# Redesigning a nanobody against an Enterococcus italicus helix-turn-helix protein

The starting design was a 125-residue nanobody, modelled against two helical stretches and an adjoining loop of the helix-turn-helix type 11 domain-containing protein from Enterococcus italicus. Nothing was measured at the bench: every structure and every effect on binding was computed.

Target sequence: MQELTIIEQSVLELIPRGGAVKRSASEIASLVGLERRDIQAVVNRLVKKGVPIVAKRDGRYIERGYYIATTEEERTKGLISLKRQQKDTEERIKLVEHADLKNWENNLKRAVSE

Starting nanobody: QVQLQESGGGLVQAGGSLRLSCAASGRTFSLLAMGWFRKAPGKEREFVAAISLISGSTYYADSVKGRFAFSRDNAKNTVYLQMNSLKPEDTAVYYCVASRYALYALTNEDYVHYWGQGTQVTVSS

Predicted complex (target, then binder):
């Protein structure tokens, strides 16, 4: 059984259950008297403690925010963006790993002078 | 636009008990936490206990943990502090507090929005 700090407890109770309502890091910060970056850190700690917090990070600003997944559908949907970032990061690593350190510049055709 | 009214203070012998009450009135819909601070002679005001108006979760200062119990009347914006096993060191003016910030913020008096008038608790040896 994992114990919550008072900060974690205060943040957790402000995160909506289910994806119909979301709360931004900025909204949560204004309600607990912390900075937005502090909320991101607290959310990370809560996830490490097993709380299924997901975020909508794209779309219109008003549509962004945190929520707690309550169904498998919400969990899967909430992870799509993060899984895409994981794939993009992995691809970038592979590209840099296999780049030709000695000849990469020779393989590029520079634009001619205007 | 929120008023806090304390009651239940008084004189009690060491080892005894008191129950403090605090009623909130006015535009209370914006409150997220209520709590208690105390001021003893020659000491700084200090946090005693808080309760979340969202979840009912409670939090206590280490010096009172296990001896004080905080509760809420769900039908009204009234909270209670049951103080057991009182010590002379608990002698202080006890202030009911409320905040539009959530529970954590009440541990710091700078985030208190509303203060009661205070009620004297005196614990004789």
């Amino acid at each position: 059984m994992q114990e919550l700090t008072i900060i974690e407890q205060s943040v957790l109770e402000l995160i909506p259950r289910g994806g119909a309502v979301k709360r931004s890091a900025s909204e949560i910060a204004s309600l607990v008297g912390l900075e937005r970056r502090d909320i991101q850190a607290v959310v990370n700690r809560l996830v490490k403690k097993g709380v299924p917090i997901v975020a909508k990070r794209d779309g219109r600003y008003i549509e962004r925010g945190y929520y707690i997944a309550t169904t498998e559908e919400e969990r899967t949907k909430g992870l799509i963006s993060l899984k895409r970032q994981q794939k993009d990061t992995e691809e970038r690593i592979k590209l840099v790993e296999h780049a030709d350190l000695k000849n990469w510049e020779n393989n590029l055709k520079r634009a001619v002078s205007e | 636009q929120v008023q806090l009214q304390e009651s239940g203070g008084g004189l009690v012998q060491a080892g005894g008990s008191l129950r403090l009450s605090c009623a909130a009135s006015g535009r209370t819909f914006s409150l997220l936490a209520m709590g208690w601070f105390r001021k003893a002679p020659g000491k700084e005001r200090e946090f005693v206990a808080a309760i979340s108006l969202i979840s009912g979760s409670t939090y206590y200062a280490d010096s009172v943990k296990g001896r004080f119990a905080f509760s809420r009347d769900n039908a009204k914006n009234t909270v209670y502090l049951q103080m057991n096993s009182l010590k002379p060191e608990d002698t202080a003016v006890y202030y009911c507090v409320a905040s539009r910030y959530a529970l954590y913020a009440l541990t710091n008096e700078d985030y208190v929005h509303y203060w009661g008038q205070g009620t004297q608790v005196t614990v004789s040896s």

Residues are numbered sequentially along each chain, not by an antibody scheme. The binder's CDR2 lay along the first helix, where Ser52 and Ser55 hydrogen-bonded to target Glu13, and Ser57 to target Gln9. Binder Ile54 rested against target Glu13 and Leu14, and binder Tyr59 against Ile6.

CDR3 spanned both helices. Its Tyr101 met target Ser30 and Leu31, Ala102 made a main-chain hydrogen bond with that leucine, and Tyr104 lay against target Ile6, Ile7 and Leu34. Each design below was made from the best one so far, called the reference, and compared with it.

## 1. S55T and Y59S

Making S55T and Y59S together gave a poorer predicted binder. Binder Ser55 had hydrogen-bonded to target Glu13, and Tyr59 had covered target Ile6. The variant could not be placed reliably, so crowding by threonine's methyl group and loss of nonpolar cover at 59 were both only possibilities.

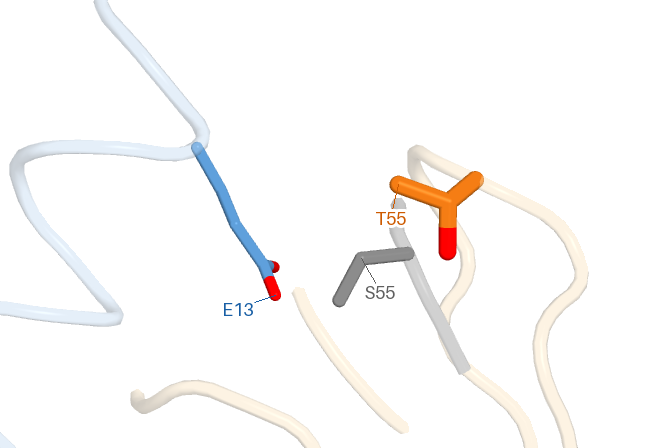
S55T beside target Glu13, with the old side chain in gray, the new one in orange and the target in blue. Here and below, any dashes link polar atoms that lie close in one sampled model; the text follows the consensus of the predictions, so the two can differ.

## 2. Y59V

With Y59V alone, predicted affinity fell. Valine kept a hydrophobic group where tyrosine had met target Ile6, but no dependable binding geometry emerged. In this background, the shorter side chain may have given too little support.

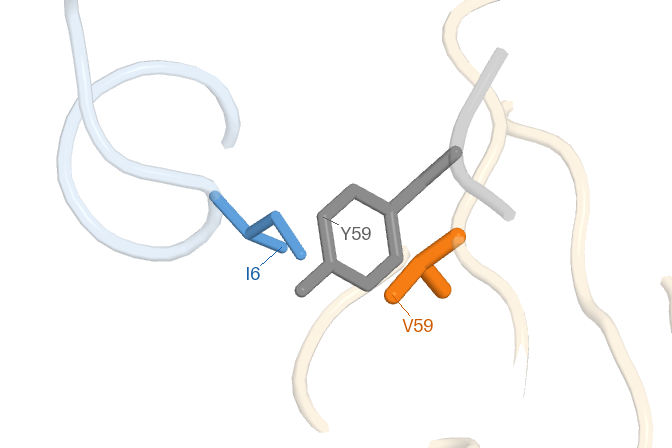
Y59V next to target Ile6.

## 3. S52Y and L103F

The predicted effect of S52Y with L103F was negative. Binder Ser52 had bonded to target Glu13, and Leu103 had leaned on target Ile6. Aromatic rings may have been too bulky along this helix, though the uncertain complex did not show which mattered.

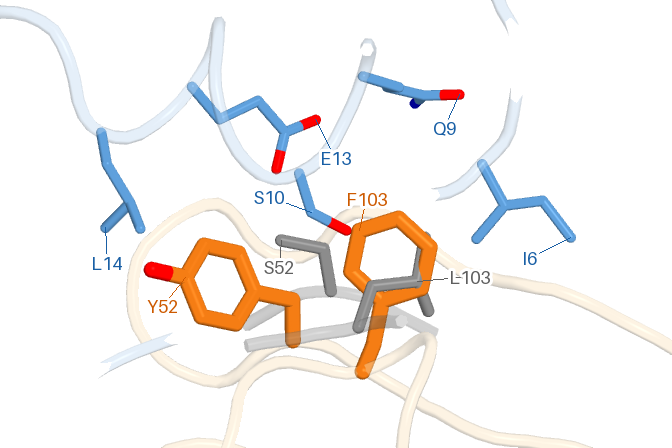
L103F and S52Y with target Ile6, Gln9, Ser10, Glu13 and Leu14.

## 4. L32F and A105D

Combining L32F and A105D lowered predicted affinity. Binder Leu32, in CDR1, had touched target Leu31, while Ala105 had just grazed target Val32. A carboxylate is costly to strip of water beside a nonpolar surface, but with no trustworthy placement, the larger ring at 32 was also a suspect.

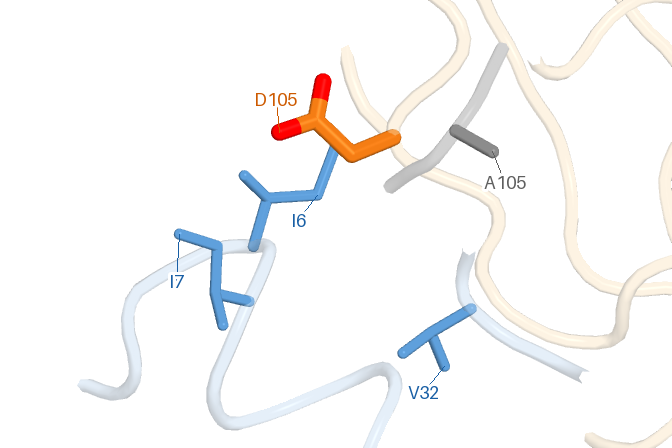
A105D, overlaid on the earlier design's pose, near target Ile6, Ile7 and Val32.

## 5. S52F

S52F on its own made a poorer predicted binder. Phenylalanine removed the hydroxyl that had bonded to target Glu13 and added considerable bulk. The binding mode was unresolved, but together with design 3 this suggested limited room at binder position 52.

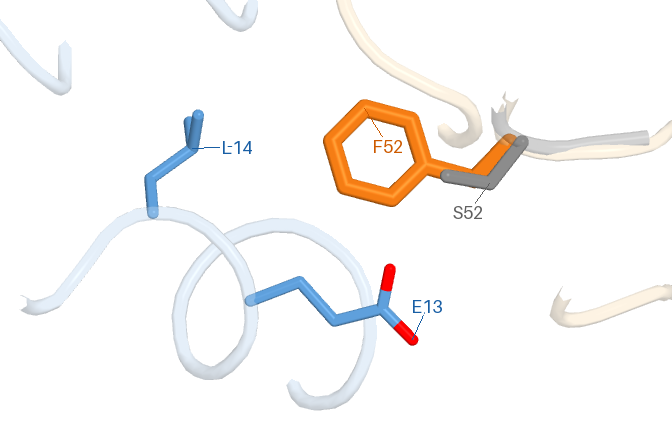
S52F beside target Glu13 and Leu14.

## 6. I54D and Y111S

Predicted affinity dropped with I54D and Y111S. Binder Ile54 had rested on target Glu13 and Leu14, and Tyr111 on target Gly33. Aspartate could have repelled the glutamate and would have suited the leucine poorly, although the changes were not separated and no convincing complex formed.

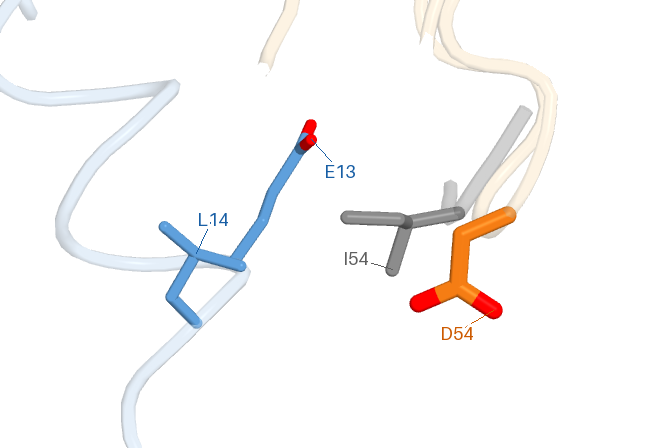
I54D near target Glu13 and Leu14.

## 7. S52T and Y111N

S52T paired with Y111N had a negative predicted effect, leaving the starting design as the reference. Threonine retained a hydroxyl for target Glu13 but added a branch, while asparagine offered target Gly33 less surface than tyrosine had. The variant's placement was too uncertain to tell these effects apart.

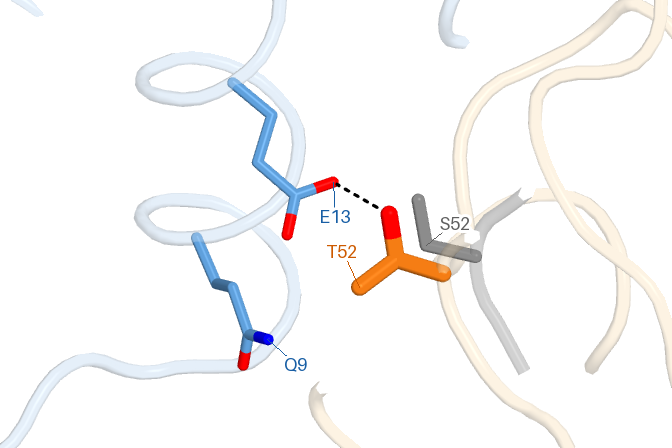
S52T with target Gln9 and Glu13.

## 8. Y101R and A102Y

With Y101R and A102Y, predicted affinity rose, and this design became the reference. Binder Ala102 had offered a main-chain bond to target Leu31 and a contact with Val32. Tyr102 kept that bond, spread its ring against target Ser10, Glu13, Leu14 and Leu31, and hydrogen-bonded to Glu13. Binder Arg101 preserved the contacts with target Ser30 and Leu31 and added a hydrogen bond to the Ser30 backbone.

The neighbours adjusted too. Binder Ser57 gained a bond to target Glu13 as Ser52 lost its own, and Ala105 settled against target Val32. Binder Ile54 no longer pressed on Glu13, nor Ser57 on Gln9. Bridging both helices with one tyrosine was a plausible source of the gain, but neither change was tested alone.

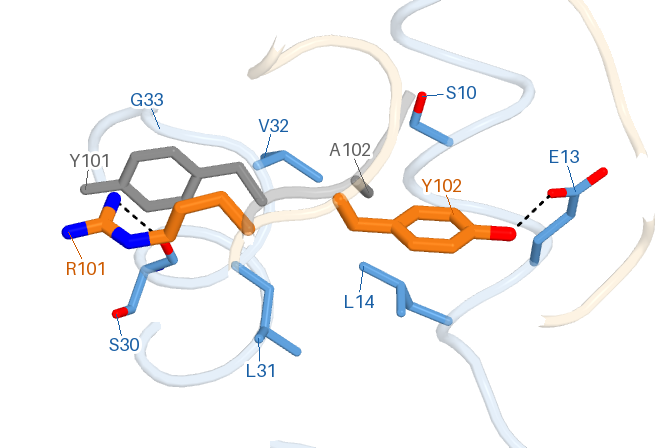
A102Y and Y101R among target Ser10, Glu13, Leu14, Ser30, Leu31 and Val32.

## 9. Y59V and H113D

Y59V plus H113D produced a better predicted binder, and both were carried forward. Val59 still touched target Ile6, while position 113 had no steady target contact before or after. The backbone of binder Thr58 gained a hydrogen bond to target Gln9, Tyr104 reached target Val32, and Thr107 reached target Ile6. In exchange, the binder gave up the bonds from Ser55 to Glu13 and Ser57 to Gln9, along with Arg101's contact with Leu31.

Y59V had been unfavourable in design 2. The difference could have come from the remodelled CDR3, an indirect effect of Asp113, or both, so one setback had not ruled the change out.

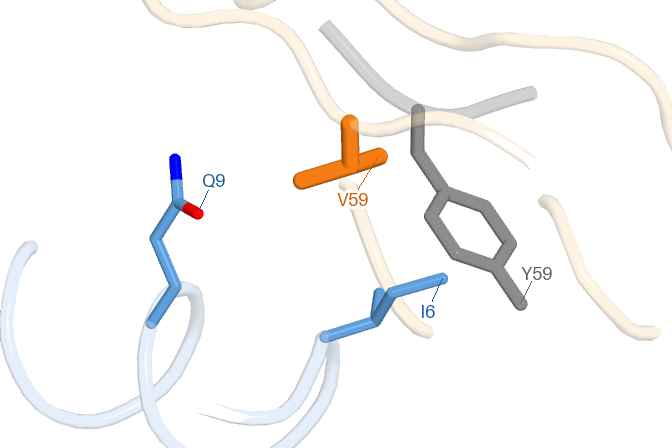
Y59V with target Ile6 and Gln9.

## 10. S55H and S57Y

Predicted affinity fell sharply with S55H and S57Y. Binder Ser55 had only brushed target Glu13, whereas Ser57 had hydrogen-bonded to it. Tyrosine carries its hydroxyl much farther out than serine and may have broken that bond, but no reliable structure confirmed this or cleared the histidine.

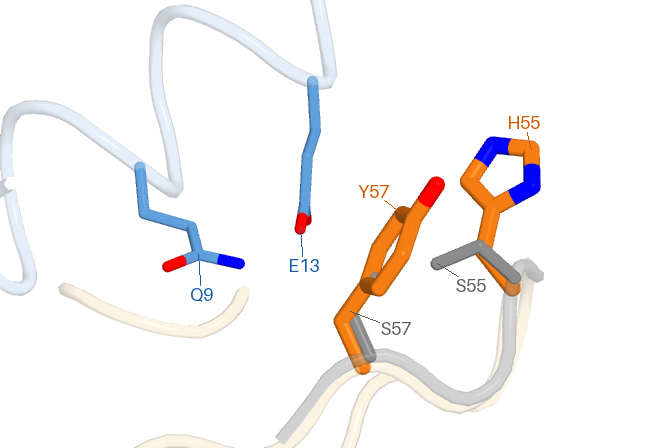
S57Y and S55H near target Gln9 and Glu13.

## 11. Y111K

Y111K left predicted affinity about where it was and was not kept. Lysine lay against target Gly33 as tyrosine had. Its methylene chain apparently served as well as a ring for this contact.

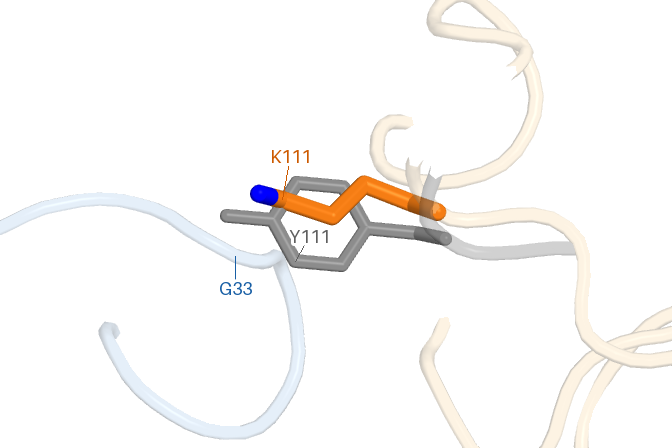
Y111K beside target Gly33.

## 12. S55Y

The predicted effect of S55Y was positive, and it joined the reference. Serine had hardly reached target Glu13 in this background, but tyrosine rested against it. Since this was a single change, the gain belonged to position 55. The ring probably added contact surface at little cost, because the serine's hydrogen bond was already gone.

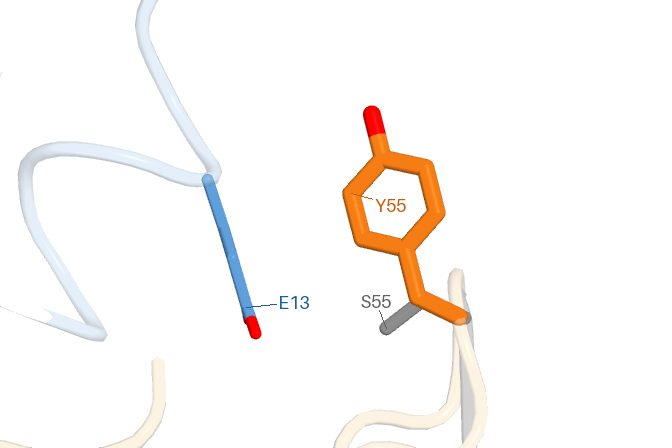
S55Y beside target Glu13.

## 13. R101L and L103F

R101L with L103F gave a far poorer predicted binder. Leu101 touched target Leu31 but could not replace arginine's bond to the Ser30 backbone. Where binder Leu103 had skimmed target Ser10 and Glu13, phenylalanine pressed against Ile6, Gln9 and Ser10, and binder Phe47 also met Ile6.

Meanwhile, binder Tyr102, Ala105 and Tyr111 lost their respective contacts with target Leu31, Val32 and Gly33. The pair seemed to have gained contact on the first helix at the expense of the second and its loop.

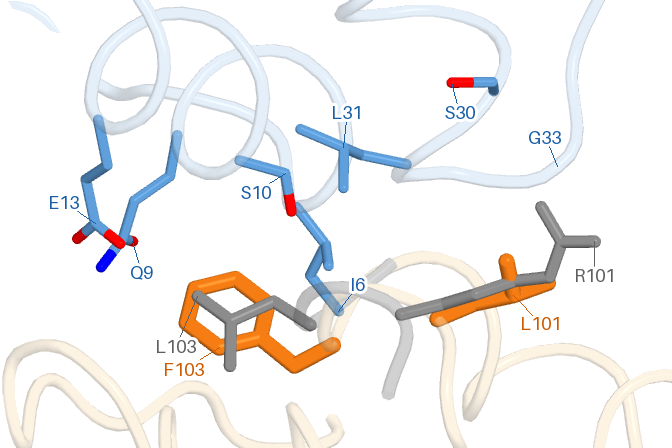
L103F and R101L with target Ile6, Gln9, Ser10, Ser30 and Leu31.

## 14. Y104T and A105F

Y104T and A105F had a strongly negative predicted effect. Binder Tyr104 had covered target Ile6, Ile7, Val32 and Leu34 while its backbone bonded to Ser10, and Ala105 had fitted against Val32. Threonine was probably too short to span this hydrophobic patch, and phenylalanine may have crowded it. No credible pose was available to check either idea.

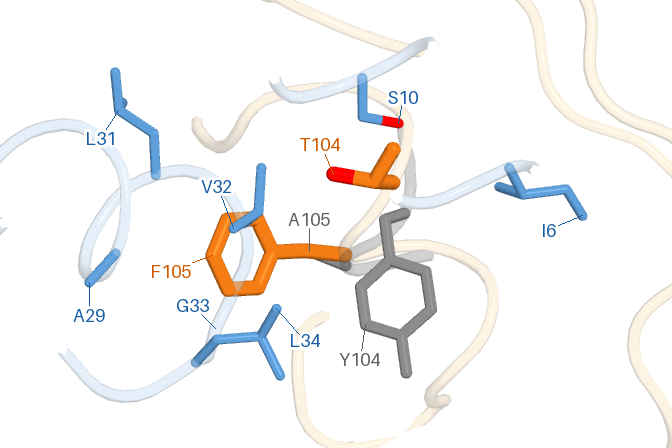
Y104T and A105F, overlaid on the earlier design's pose, with target Ile6, Ser10, Val32 and Leu34.

## 15. L31T and T58S

The binder changes L31T and T58S were about neutral for predicted binding, so the reference stood. Binder position 31 made no lasting target contact in either form. Ser58 kept the hydrogen bond to target Gln9, as expected for a bond made through the backbone.

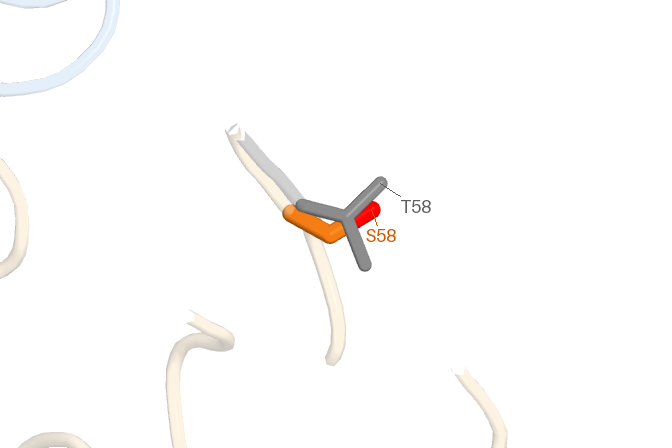
T58S, with no target residue close enough to be drawn.

## 16. S52R and Y104H

After S52R and Y104H, predicted affinity fell steeply. Binder Ser52 had been at the edge of target Glu13, where arginine offered a complementary charge but much more bulk. Histidine, smaller and more polar than Tyr104, likely suited the target's hydrophobic patch less well. The complex was poorly defined, and either change could have been responsible.

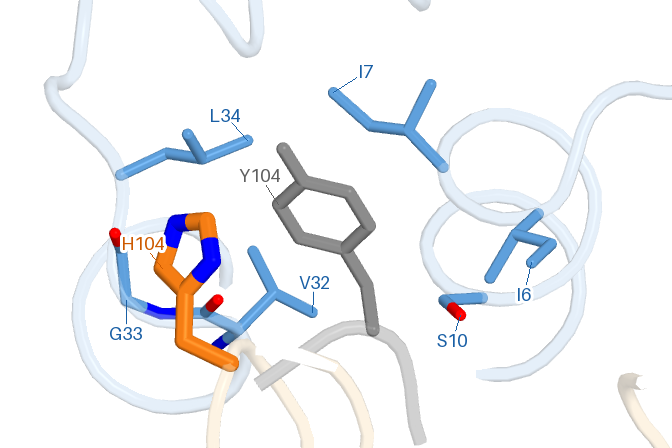
Y104H, overlaid on the earlier design's pose, with target Ile6, Ile7, Ser10, Val32 and Leu34.

## 17. Y111K

Y111K, now in the reference containing Tyr55, gave an essentially equal predicted binder and was not adopted. The contact with target Gly33 survived again, supporting the view that it did not require an aromatic ring.

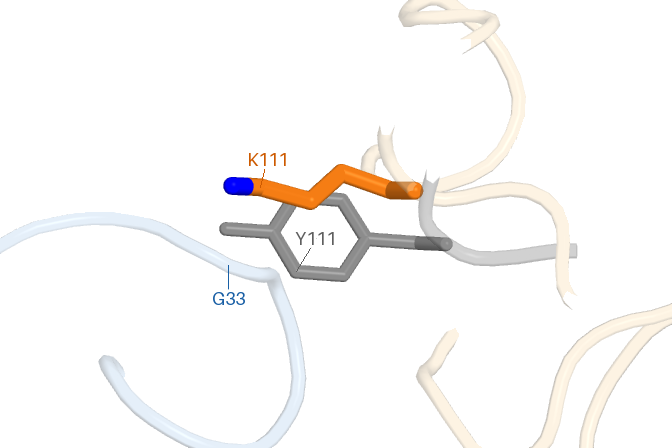
Y111K next to target Gly33.

## 18. T58Y and R101T

T58Y together with R101T made a much poorer predicted binder. Binder Thr58 had bonded through its backbone to target Gln9, and Arg101 had reached the backbone of target Ser30. Threonine at 101 probably lacked that reach, echoing design 13. However, the variant found no clear placement, and bulk at 58 may also have contributed.

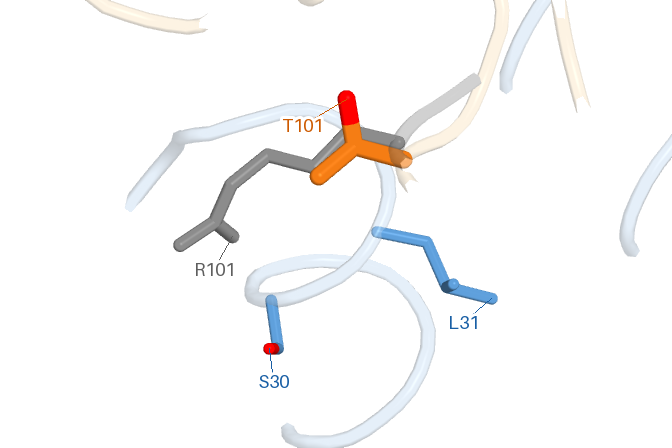
R101T, overlaid on the earlier design's pose, near target Ser30 and Leu31.

## 19. T58S and R100K

Predicted affinity hardly moved with T58S and R100K, and neither was retained. Ser58 again preserved the backbone bond to target Gln9. Binder Arg100 had only grazed target Leu31, so lysine's lack of a steady contact apparently cost little.

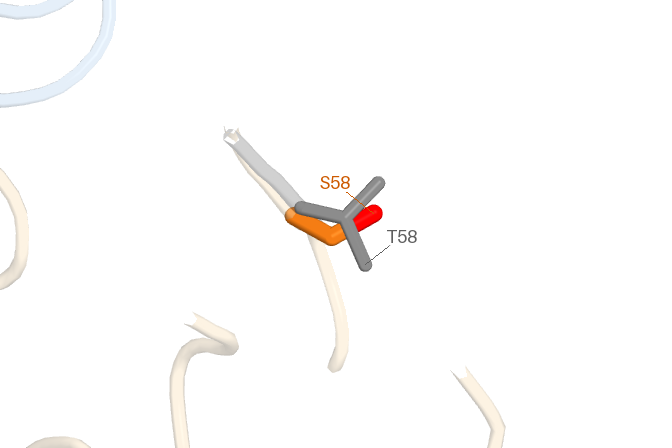
T58S, with no target residue near enough to appear.

## What this target wants from a binder

The best overall was design 12, carrying S55Y, Y59V, Y101R, A102Y and H113D. It was a far better predicted binder than the start, although confidence in its modelled interface was only moderate.

Final nanobody: QVQLQESGGGLVQAGGSLRLSCAASGRTFSLLAMGWFRKAPGKEREFVAAISLIYGSTVYADSVKGRFAFSRDNAKNTVYLQMNSLKPEDTAVYYCVASRRYLYALTNEDYVDYWGQGTQVTVSS

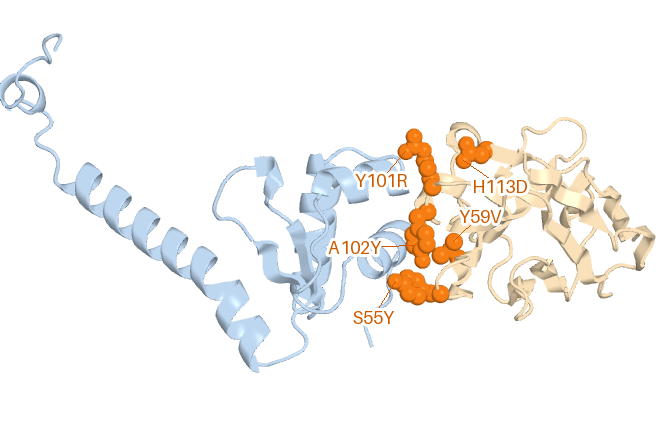
The whole final complex, with the target in pale blue, the binder in pale orange and the side chains that differ from the start as orange spheres.

The predictions favoured a CDR3 that held both helices at once. That meant a tyrosine at 102 reaching from target Leu31 to Glu13, a long hydrogen-bond donor such as arginine at 101 for the Ser30 backbone, and a large aromatic at 104 over Ile6, Ile7, Val32 and Leu34. Compact binder residues completed the cover, with Ala105 on target Val32, and Val59 and Thr107 on target Ile6. Most of these preferences were inferred from paired changes.

In CDR2, the predictions favoured surrounding target Glu13 with a ring at 55 and a small hydrogen-bonding serine at 57. Position 58 bonded to target Gln9 through its backbone and accepted threonine or serine. Elsewhere, the binder tolerated threonine at 31 and lysine at 100 or 111.

The designs to avoid, by these predictions, were those that enlarged binder positions 52, 57, 58, 103 or 105, placed aspartate at 54 or 105, or shortened Arg101 or Tyr104. Added contact on the first helix was not favoured when it cost the hold on target Ser30 through Gly33.